# A minibinder against a Stenotrophomonas heavy metal transport/detoxification protein

Target, a heavy metal transport/detoxification protein from Stenotrophomonas: MLQFHIPNMTCGSCARPVKDALLSVDPLAQIETDTPARQVRVETALDEAAFLAVLAEAGYPHQPLASR

Starting binder: SPRRAIRRVIRRNLRDIPAARRLFATRMGYHYEDMVEERSPEAFDGTKRDLDNLADYYLAAHPGLSPGERAAVRRTVRGLKRIVRAMRRELLA

Predicted starting complex, target first:
Amino acid sequence: MLQFHIPNMTCGSCARPVKDALLSVDPLAQIETDTPARQVRVETALDEAAFLAVLAEAGYPHQPLASR
Amino acid sequence: SPRRAIRRVIRRNLRDIPAARRLFATRMGYHYEDMVEERSPEAFDGTKRDLDNLADYYLAAHPGLSPGERAAVRRTVRGLKRIVRAMRRELLA
Repeated sequence: MLQFHIPNMTCGSCARPVKDALLSVDPLAQIETDTPARQVRVETALDEAAFLAVLAEAGYPHQPLASR
Repeated sequence: SPRRAIRRVIRRNLRDIPAARRLFATRMGYHYEDMVEERSPEAFDGTKRDLDNLADYYLAAHPGLSPGERAAVRRTVRGLKRIVRAMRRELLA
């Protein structure tokens, strides 16, 4: 279970290209988007690192939340 | 057609920056479909907001771009926003 904070996901139509980018890495991933919170939750067997490049290339870079 | 106008703005202004051309073309494909299918004020406003965010991201990620290349990215956003505004007028009229 991974969670990504994606500040550039600012519109309803923005969730689709984010989902497509994630599925290009793991076609079996289960993806839930929360556009108002700018967060995406991904059920996958892969590590977070597997997705960072594809999100950045799509123009939706992951930005970790500082609350940790 | 608005789809052809979108392609023309991107190809003309970003001829010399293939990575940017591909990024904007892909992103506008998603937005065009959303604007045509949903026909809501938010689909158009969200598209314009996303275009600003995309340009800001791209320019920050590529600090080596020339002034002319940076201007080309900004021109592309302006041209696309003009098309988005025209689509809004037509589809929400």

All structures and outcomes here come from computed predictions, not from measurements of affinity.

## Helix 2 and the binder's periphery

Round 1 changes the binder's Tyr30 to Gln, and the predicted effect is negative. The tyrosine, on helix 2, lies against the target's Arg16 and Pro17 and hydrogen-bonds to its Asp20; with glutamine, the model finds no reliable binding arrangement. Glutamine can also form hydrogen bonds, so the missing ingredient is probably the ring's reach and flat surface. The starting design remains the current lead.

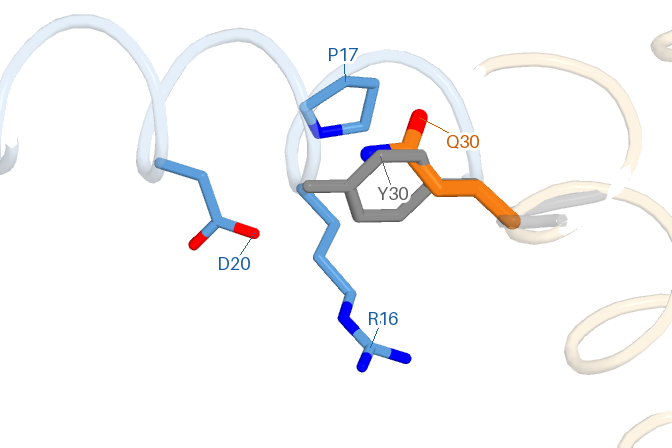
Tyr30 to Gln beside target Arg16, Pro17 and Asp20, with the old side chain gray, the new one orange and target residues blue. Each close-up shows one of several predicted models, with close polar atoms joined by dashes; the text follows the consensus of the predictions, so the two can differ.

Round 2 combines Ala19 to Arg, Thr47 to Ile and Ala61 to Leu, and scores below the current lead. None of the original residues, the first on helix 2 and the others on helix 3, touches the target consistently. The variant's placement becomes uncertain, for reasons the contacts do not reveal.

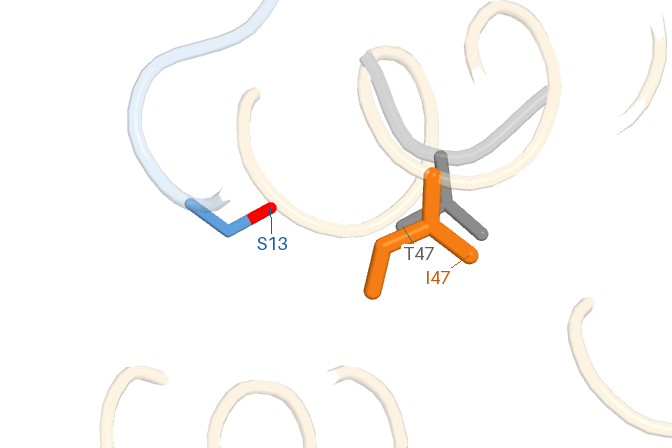
Thr47 to Ile near target Ser13.

Round 3 makes only Ala19 to Arg and Ala61 to Leu, and this binder is also less likely to bind, by the model. Again no dependable complex emerges. The pair is therefore unfavorable without Ile47, though either enlarged side chain could be responsible.

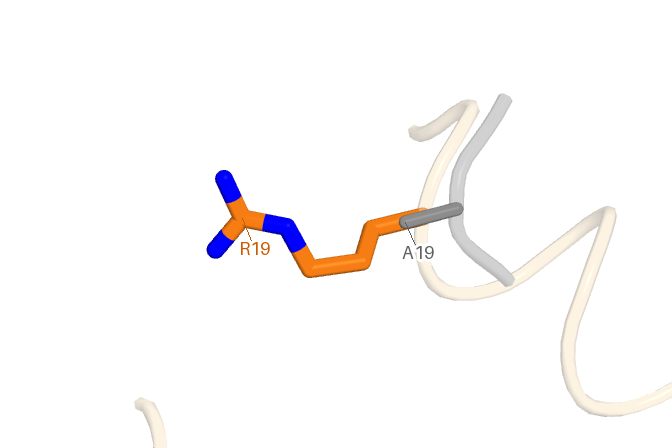
Arg replacing Ala19, with no target residue close enough to show.

## The polar contacts of helices 2 and 3

In round 4, Arg27 to Ile with Tyr30 to Asn is computed to be unfavorable. Arg27 hydrogen-bonds to the backbone of the target's Ala58 and to its Tyr60, also resting against that tyrosine. The variant cannot be placed with confidence. Isoleucine has no polar tip and asparagine no ring, so both edits plausibly contribute.

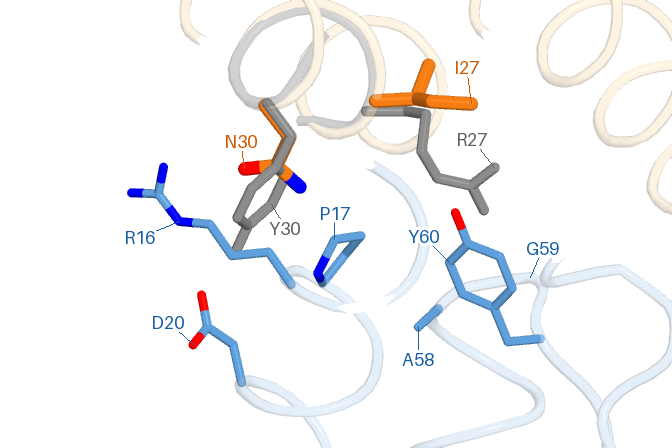
Arg27 to Ile and Tyr30 to Asn facing target Arg16, Pro17, Asp20, Ala58 and Tyr60.

Round 5 pairs Arg49 to Asn with Asp50 to Phe and is predicted to be damaging. On helix 3, Arg49 hydrogen-bonds to the backbone of the target's Thr10, while Asp50 sits against its Cys14. No clear interface survives. Asparagine may be too short, or phenylalanine too bulky, and the current lead stands.

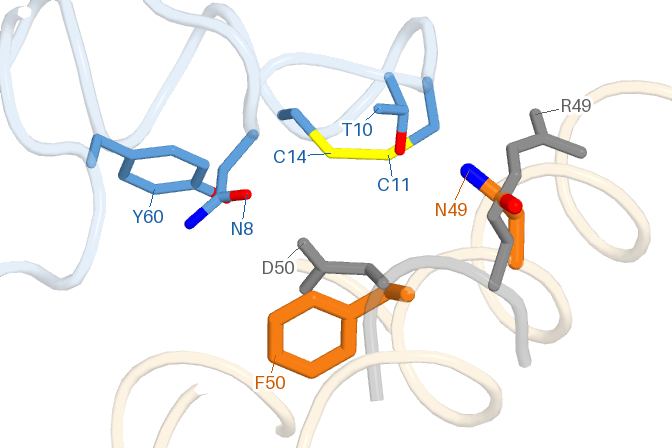
Arg49 to Asn and Asp50 to Phe near target Thr10, Cys14 and Tyr60.

## Position 57 and the outer face of helix 2

Round 6 brings Glu37 to Arg, Tyr57 to Ala and His62 to Arg, and scores above the current lead, replacing it. Tyr57, on helix 3, hydrogen-bonds to the backbone of the target's Ala56 and covers its Gly59 and Pro61; alanine instead meets the target's Glu57. Positions 37 and 62 make no lasting contact before or after.

The binder also shifts. Its Asp34 gains a salt bridge to target Arg16, its Arg49 a hydrogen bond to target Thr10, and its Arg27 trades target Tyr60 for Pro17. Binder Leu23 leaves target Ala58. Removing the large ring may permit this reseating, but the three edits cannot be separated.

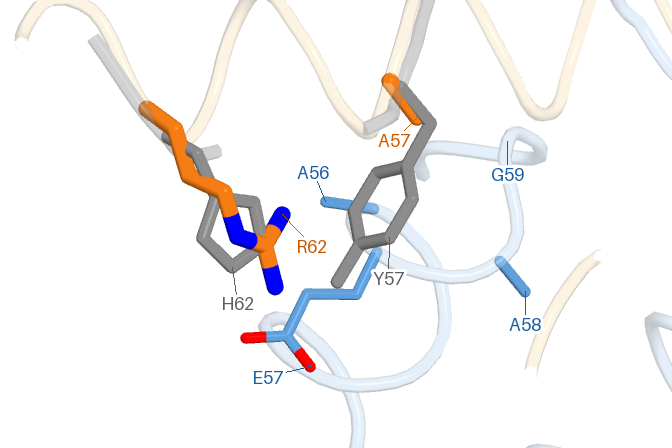
Tyr57 to Ala and His62 to Arg, with target Ala56, Glu57, Ala58 and Gly59.

Round 7 tries Tyr30 to Leu and His31 to Phe, with a strongly negative predicted effect. In the current lead, Tyr30 covers the target's Arg16 and Pro17, and His31 touches its Ser13. The variant has no trustworthy docking position, suggesting that hydrophobic bulk alone cannot replace this pair of polar rings.

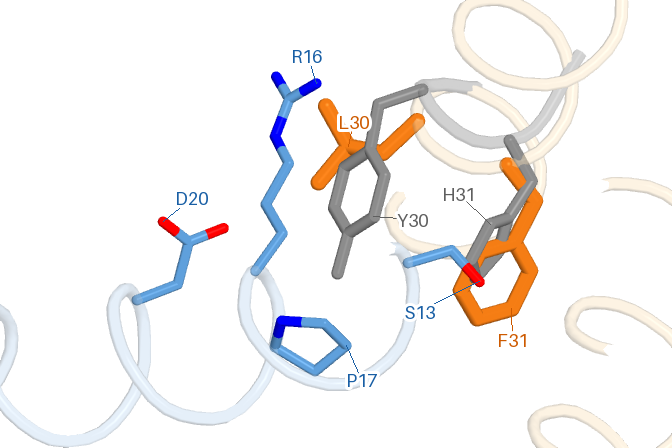
Tyr30 to Leu and His31 to Phe opposite target Ser13, Arg16, Pro17 and Asp20.

In round 8, Tyr32 to Arg is predicted to be advantageous and is carried forward. Neither side chain at this helix 2 position holds a contact with the target, so the interface offers no explanation. Arginine may simply suit the binder's own surface better.

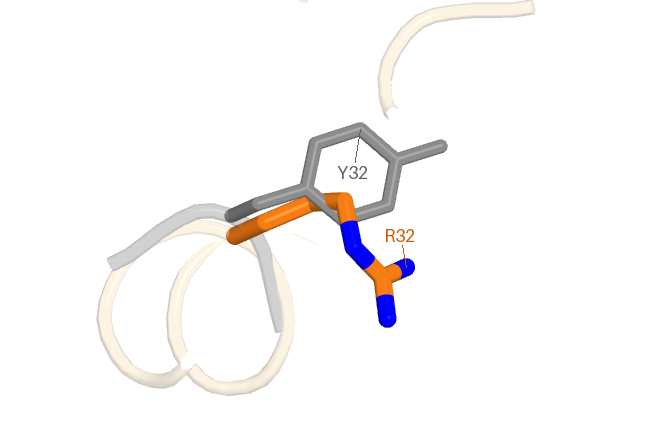
Tyr32 to Arg, with no target residue in range.

Round 9 makes Ser1 to Gln and Arg37 to Glu, leaving the binder far less likely to bind, by the model. Neither starting residue engages the target steadily, yet the complex becomes ill-defined. Reversing the charge at position 37 could matter, but the edit at the chain's tip is not excluded.

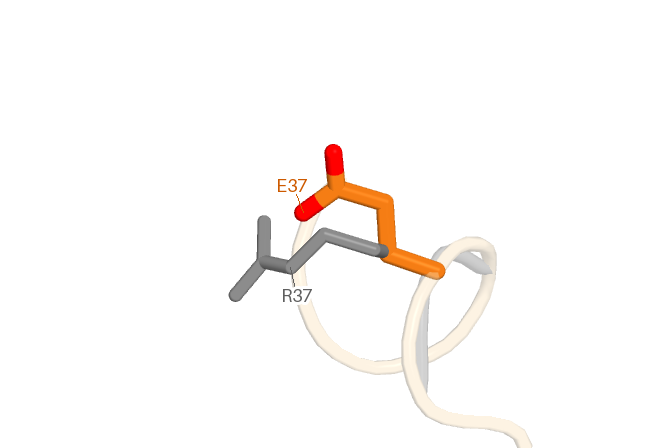
Arg37 to Glu, with no target residue nearby.

## Around the target's cysteines

Round 10 applies Thr47 to Ile and Ala61 to Leu, and scores far below the current lead. Thr47 only grazes the target's Ser13, and Ala61 has no regular partner. Such sparse contacts do not explain why the model can no longer place the binder reliably.

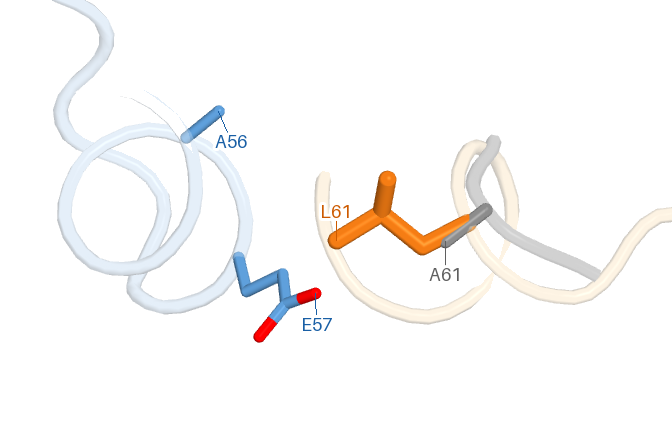
Ala61 to Leu near target Ala56 and Glu57.

Round 11 couples Asp34 to Gly with Thr47 to Ile, is computed to be highly favorable, and becomes the current lead. Glycine gives up the salt bridge to target Arg16 and just brushes target Ser13. Isoleucine now rests against target Cys11, a sensible match between a hydrocarbon side chain and a weakly polar sulfur.

The binder moves again. Its Arg27 regains packing and a hydrogen bond with target Tyr60, and its Tyr30 hydrogen-bonds to target Asp20, while its Asn53 lets go of target Gly59 and Tyr60. Since Ile47 also appears in two unfavorable variants, its value may depend on its companions, perhaps on room made by Gly34.

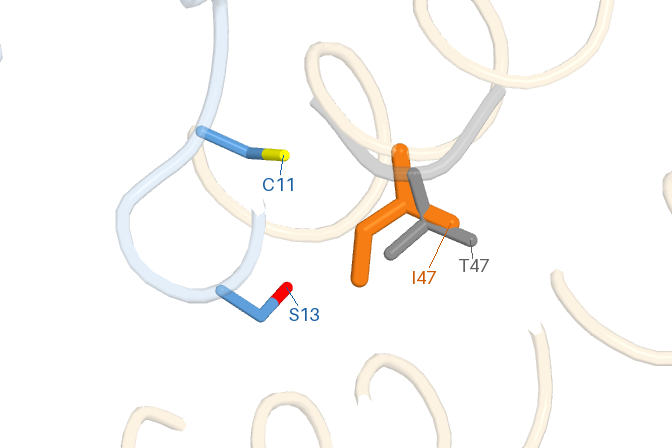
Thr47 to Ile beside target Cys11 and Ser13.

## The middle and edges of the interface

In round 12, Arg27 to Met is predicted to be severely damaging. The arginine lies against the target's Pro17 and Tyr60 and hydrogen-bonds to Tyr60 and the Ala58 backbone. With methionine, no convincing complex forms. Methionine keeps a long, flexible chain, so this single edit points to the charged, hydrogen-bonding tip, which isoleucine also lacks.

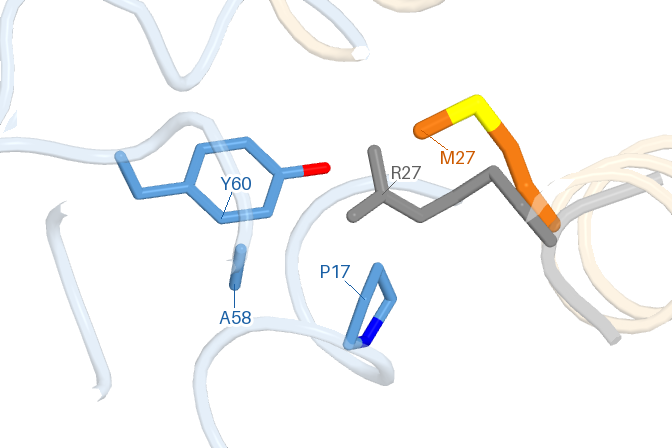
Arg27 to Met among target Pro17, Ala58 and Tyr60.

Round 13 introduces Tyr30 to Glu, Glu38 to Gln and Asn53 to Leu, and the predicted effect is sharply negative. Beforehand, Tyr30 engages target Arg16, Pro17 and Asp20, Glu38 skims target Gly12 and Ser13, and Asn53 meets target Asn8. Afterwards the binder's position is unresolved. Losing the ring and putting an acid near target Asp20 is a plausible cause, though not an isolated one.

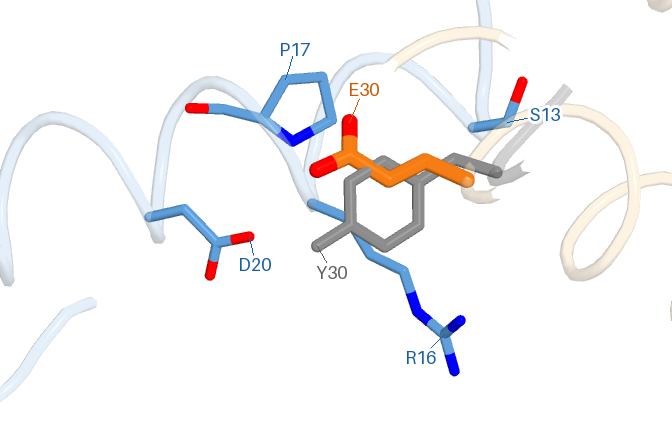
Tyr30 to Glu near target Ser13, Arg16, Pro17 and Asp20.

Round 14, with Arg32 to Tyr, Ile47 to Thr and Pro67 to Ala, scores well below the current lead and yields no secure placement. Only Ile47 has a steady target partner, Cys11, which the smaller, polar threonine would probably cover less well. However, the round also undoes the helpful Arg32 and alters helix 4.

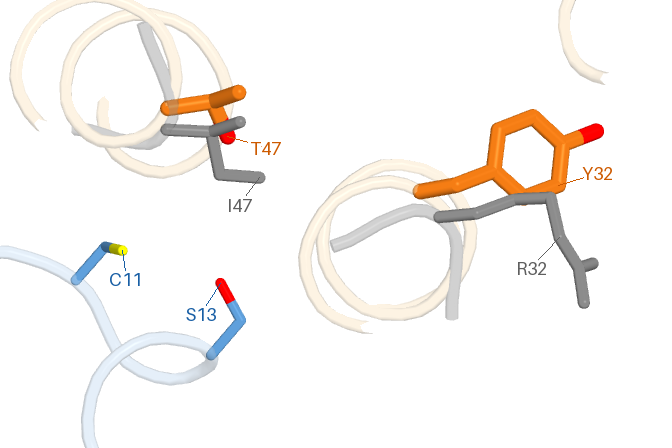
Ile47 to Thr and Arg32 to Tyr, with target Cys11 and Ser13.

In round 15, Glu42 to Ala, Ala61 to Leu and Arg62 to His are predicted to be tolerated, with essentially no change, so the current lead stays. Leucine turns a glancing contact with target Glu57 into real packing, while positions 42 and 62 remain unengaged. Leu61 is thus acceptable in this setting, although the added contact brings no evident gain.

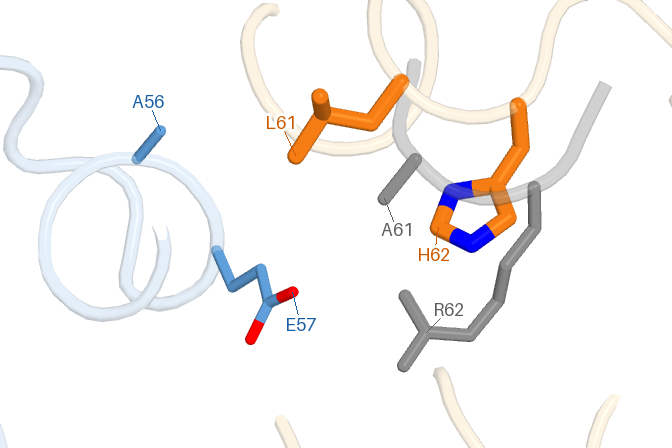
Ala61 to Leu and Arg62 to His, with target Ala56 and Glu57.

Round 16 joins Glu33 to Arg with Ala57 to Arg and is computed to be very unfavorable. Glu33 lightly touches target Arg16, and Ala57 lies just within reach of target Ala56, Glu57 and Gly59. The variant finds no well-defined fit. Arg33 could repel the target's arginine, while Arg57 could crowd a spot that suits alanine.

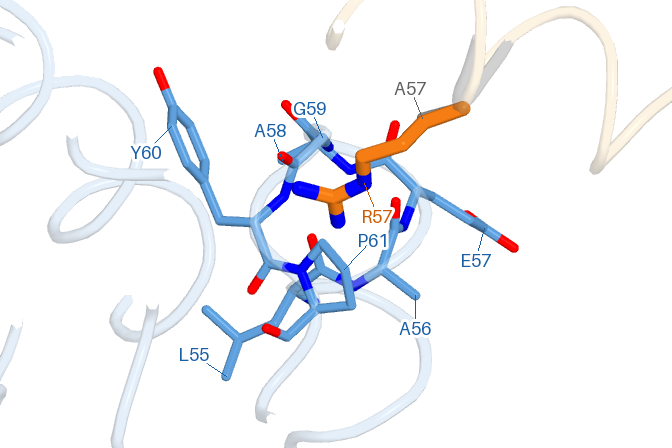
Ala57 to Arg against the target stretch from Leu55 to Pro61.

With His31 to Tyr in round 17, the binder is much less likely to bind, by the model. Histidine both touches and hydrogen-bonds to target Ser13, whereas tyrosine leaves the complex uncertain. As may also hold for phenylalanine, the larger ring probably fits poorly and cannot reproduce the bond made by histidine's ring nitrogen.

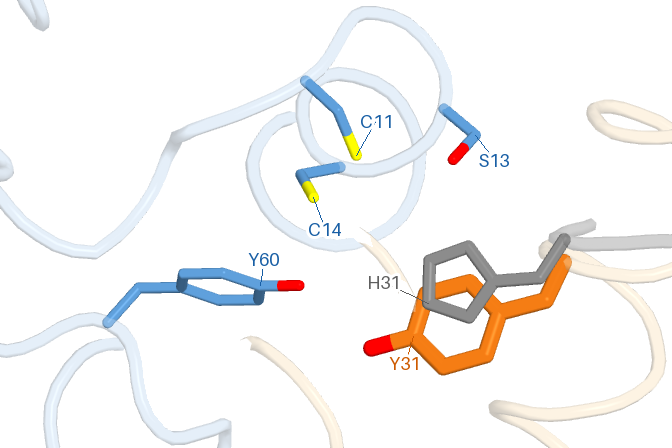
His31 to Tyr near target Cys11, Ser13, Cys14 and Tyr60.

## What the target asks of a binder

The best design comes from round 11 and scores far above the start, with a confidently predicted interface. It carries Tyr32 to Arg, Asp34 to Gly, Glu37 to Arg, Thr47 to Ile, Tyr57 to Ala and His62 to Arg.

Final binder: SPRRAIRRVIRRNLRDIPAARRLFATRMGYHREGMVRERSPEAFDGIKRDLDNLADAYLAARPGLSPGERAAVRRTVRGLKRIVRAMRRELLA

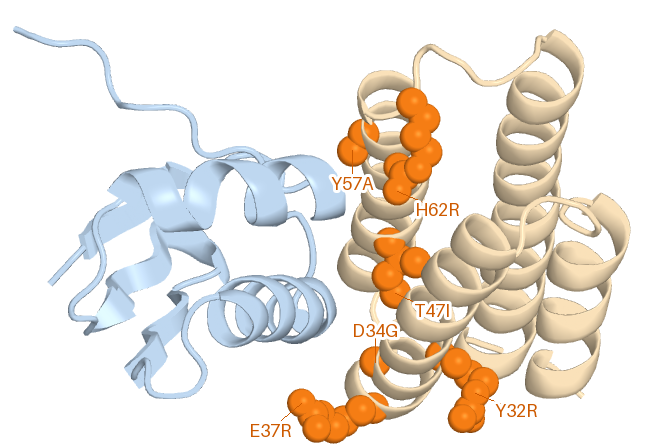
The final complex, with the target pale blue, the binder pale orange and side chains that differ from the start as orange spheres.

On helix 2, the predictions favor three residues, each supported by a single edit. Arg27 offers a long hydrogen-bond donor to target Ala58 and Tyr60. Tyr30 lays a ring over target Arg16 and Pro17 while bonding to Asp20. His31 presents a compact polar ring to target Ser13.

On helix 3, the evidence comes from combined edits. It favors hydrophobic Ile47 against target Cys11, together with Gly34 on helix 2, and a small residue at position 57. Polar residues complete the modelled interface: Arg49 meets target Thr10, which also bonds to the backbone of binder Gly46; Asp50 touches target Cys14 and bonds to Tyr60; and Asn53 meets target Asn8.

Away from the interface, the predictions favor Arg32 and possibly Arg37. They discourage nonpolar replacements at 27, loss of the ring at 30 and larger rings at 31, and, less certainly, arginine at 33 or 57 and bulk at 50.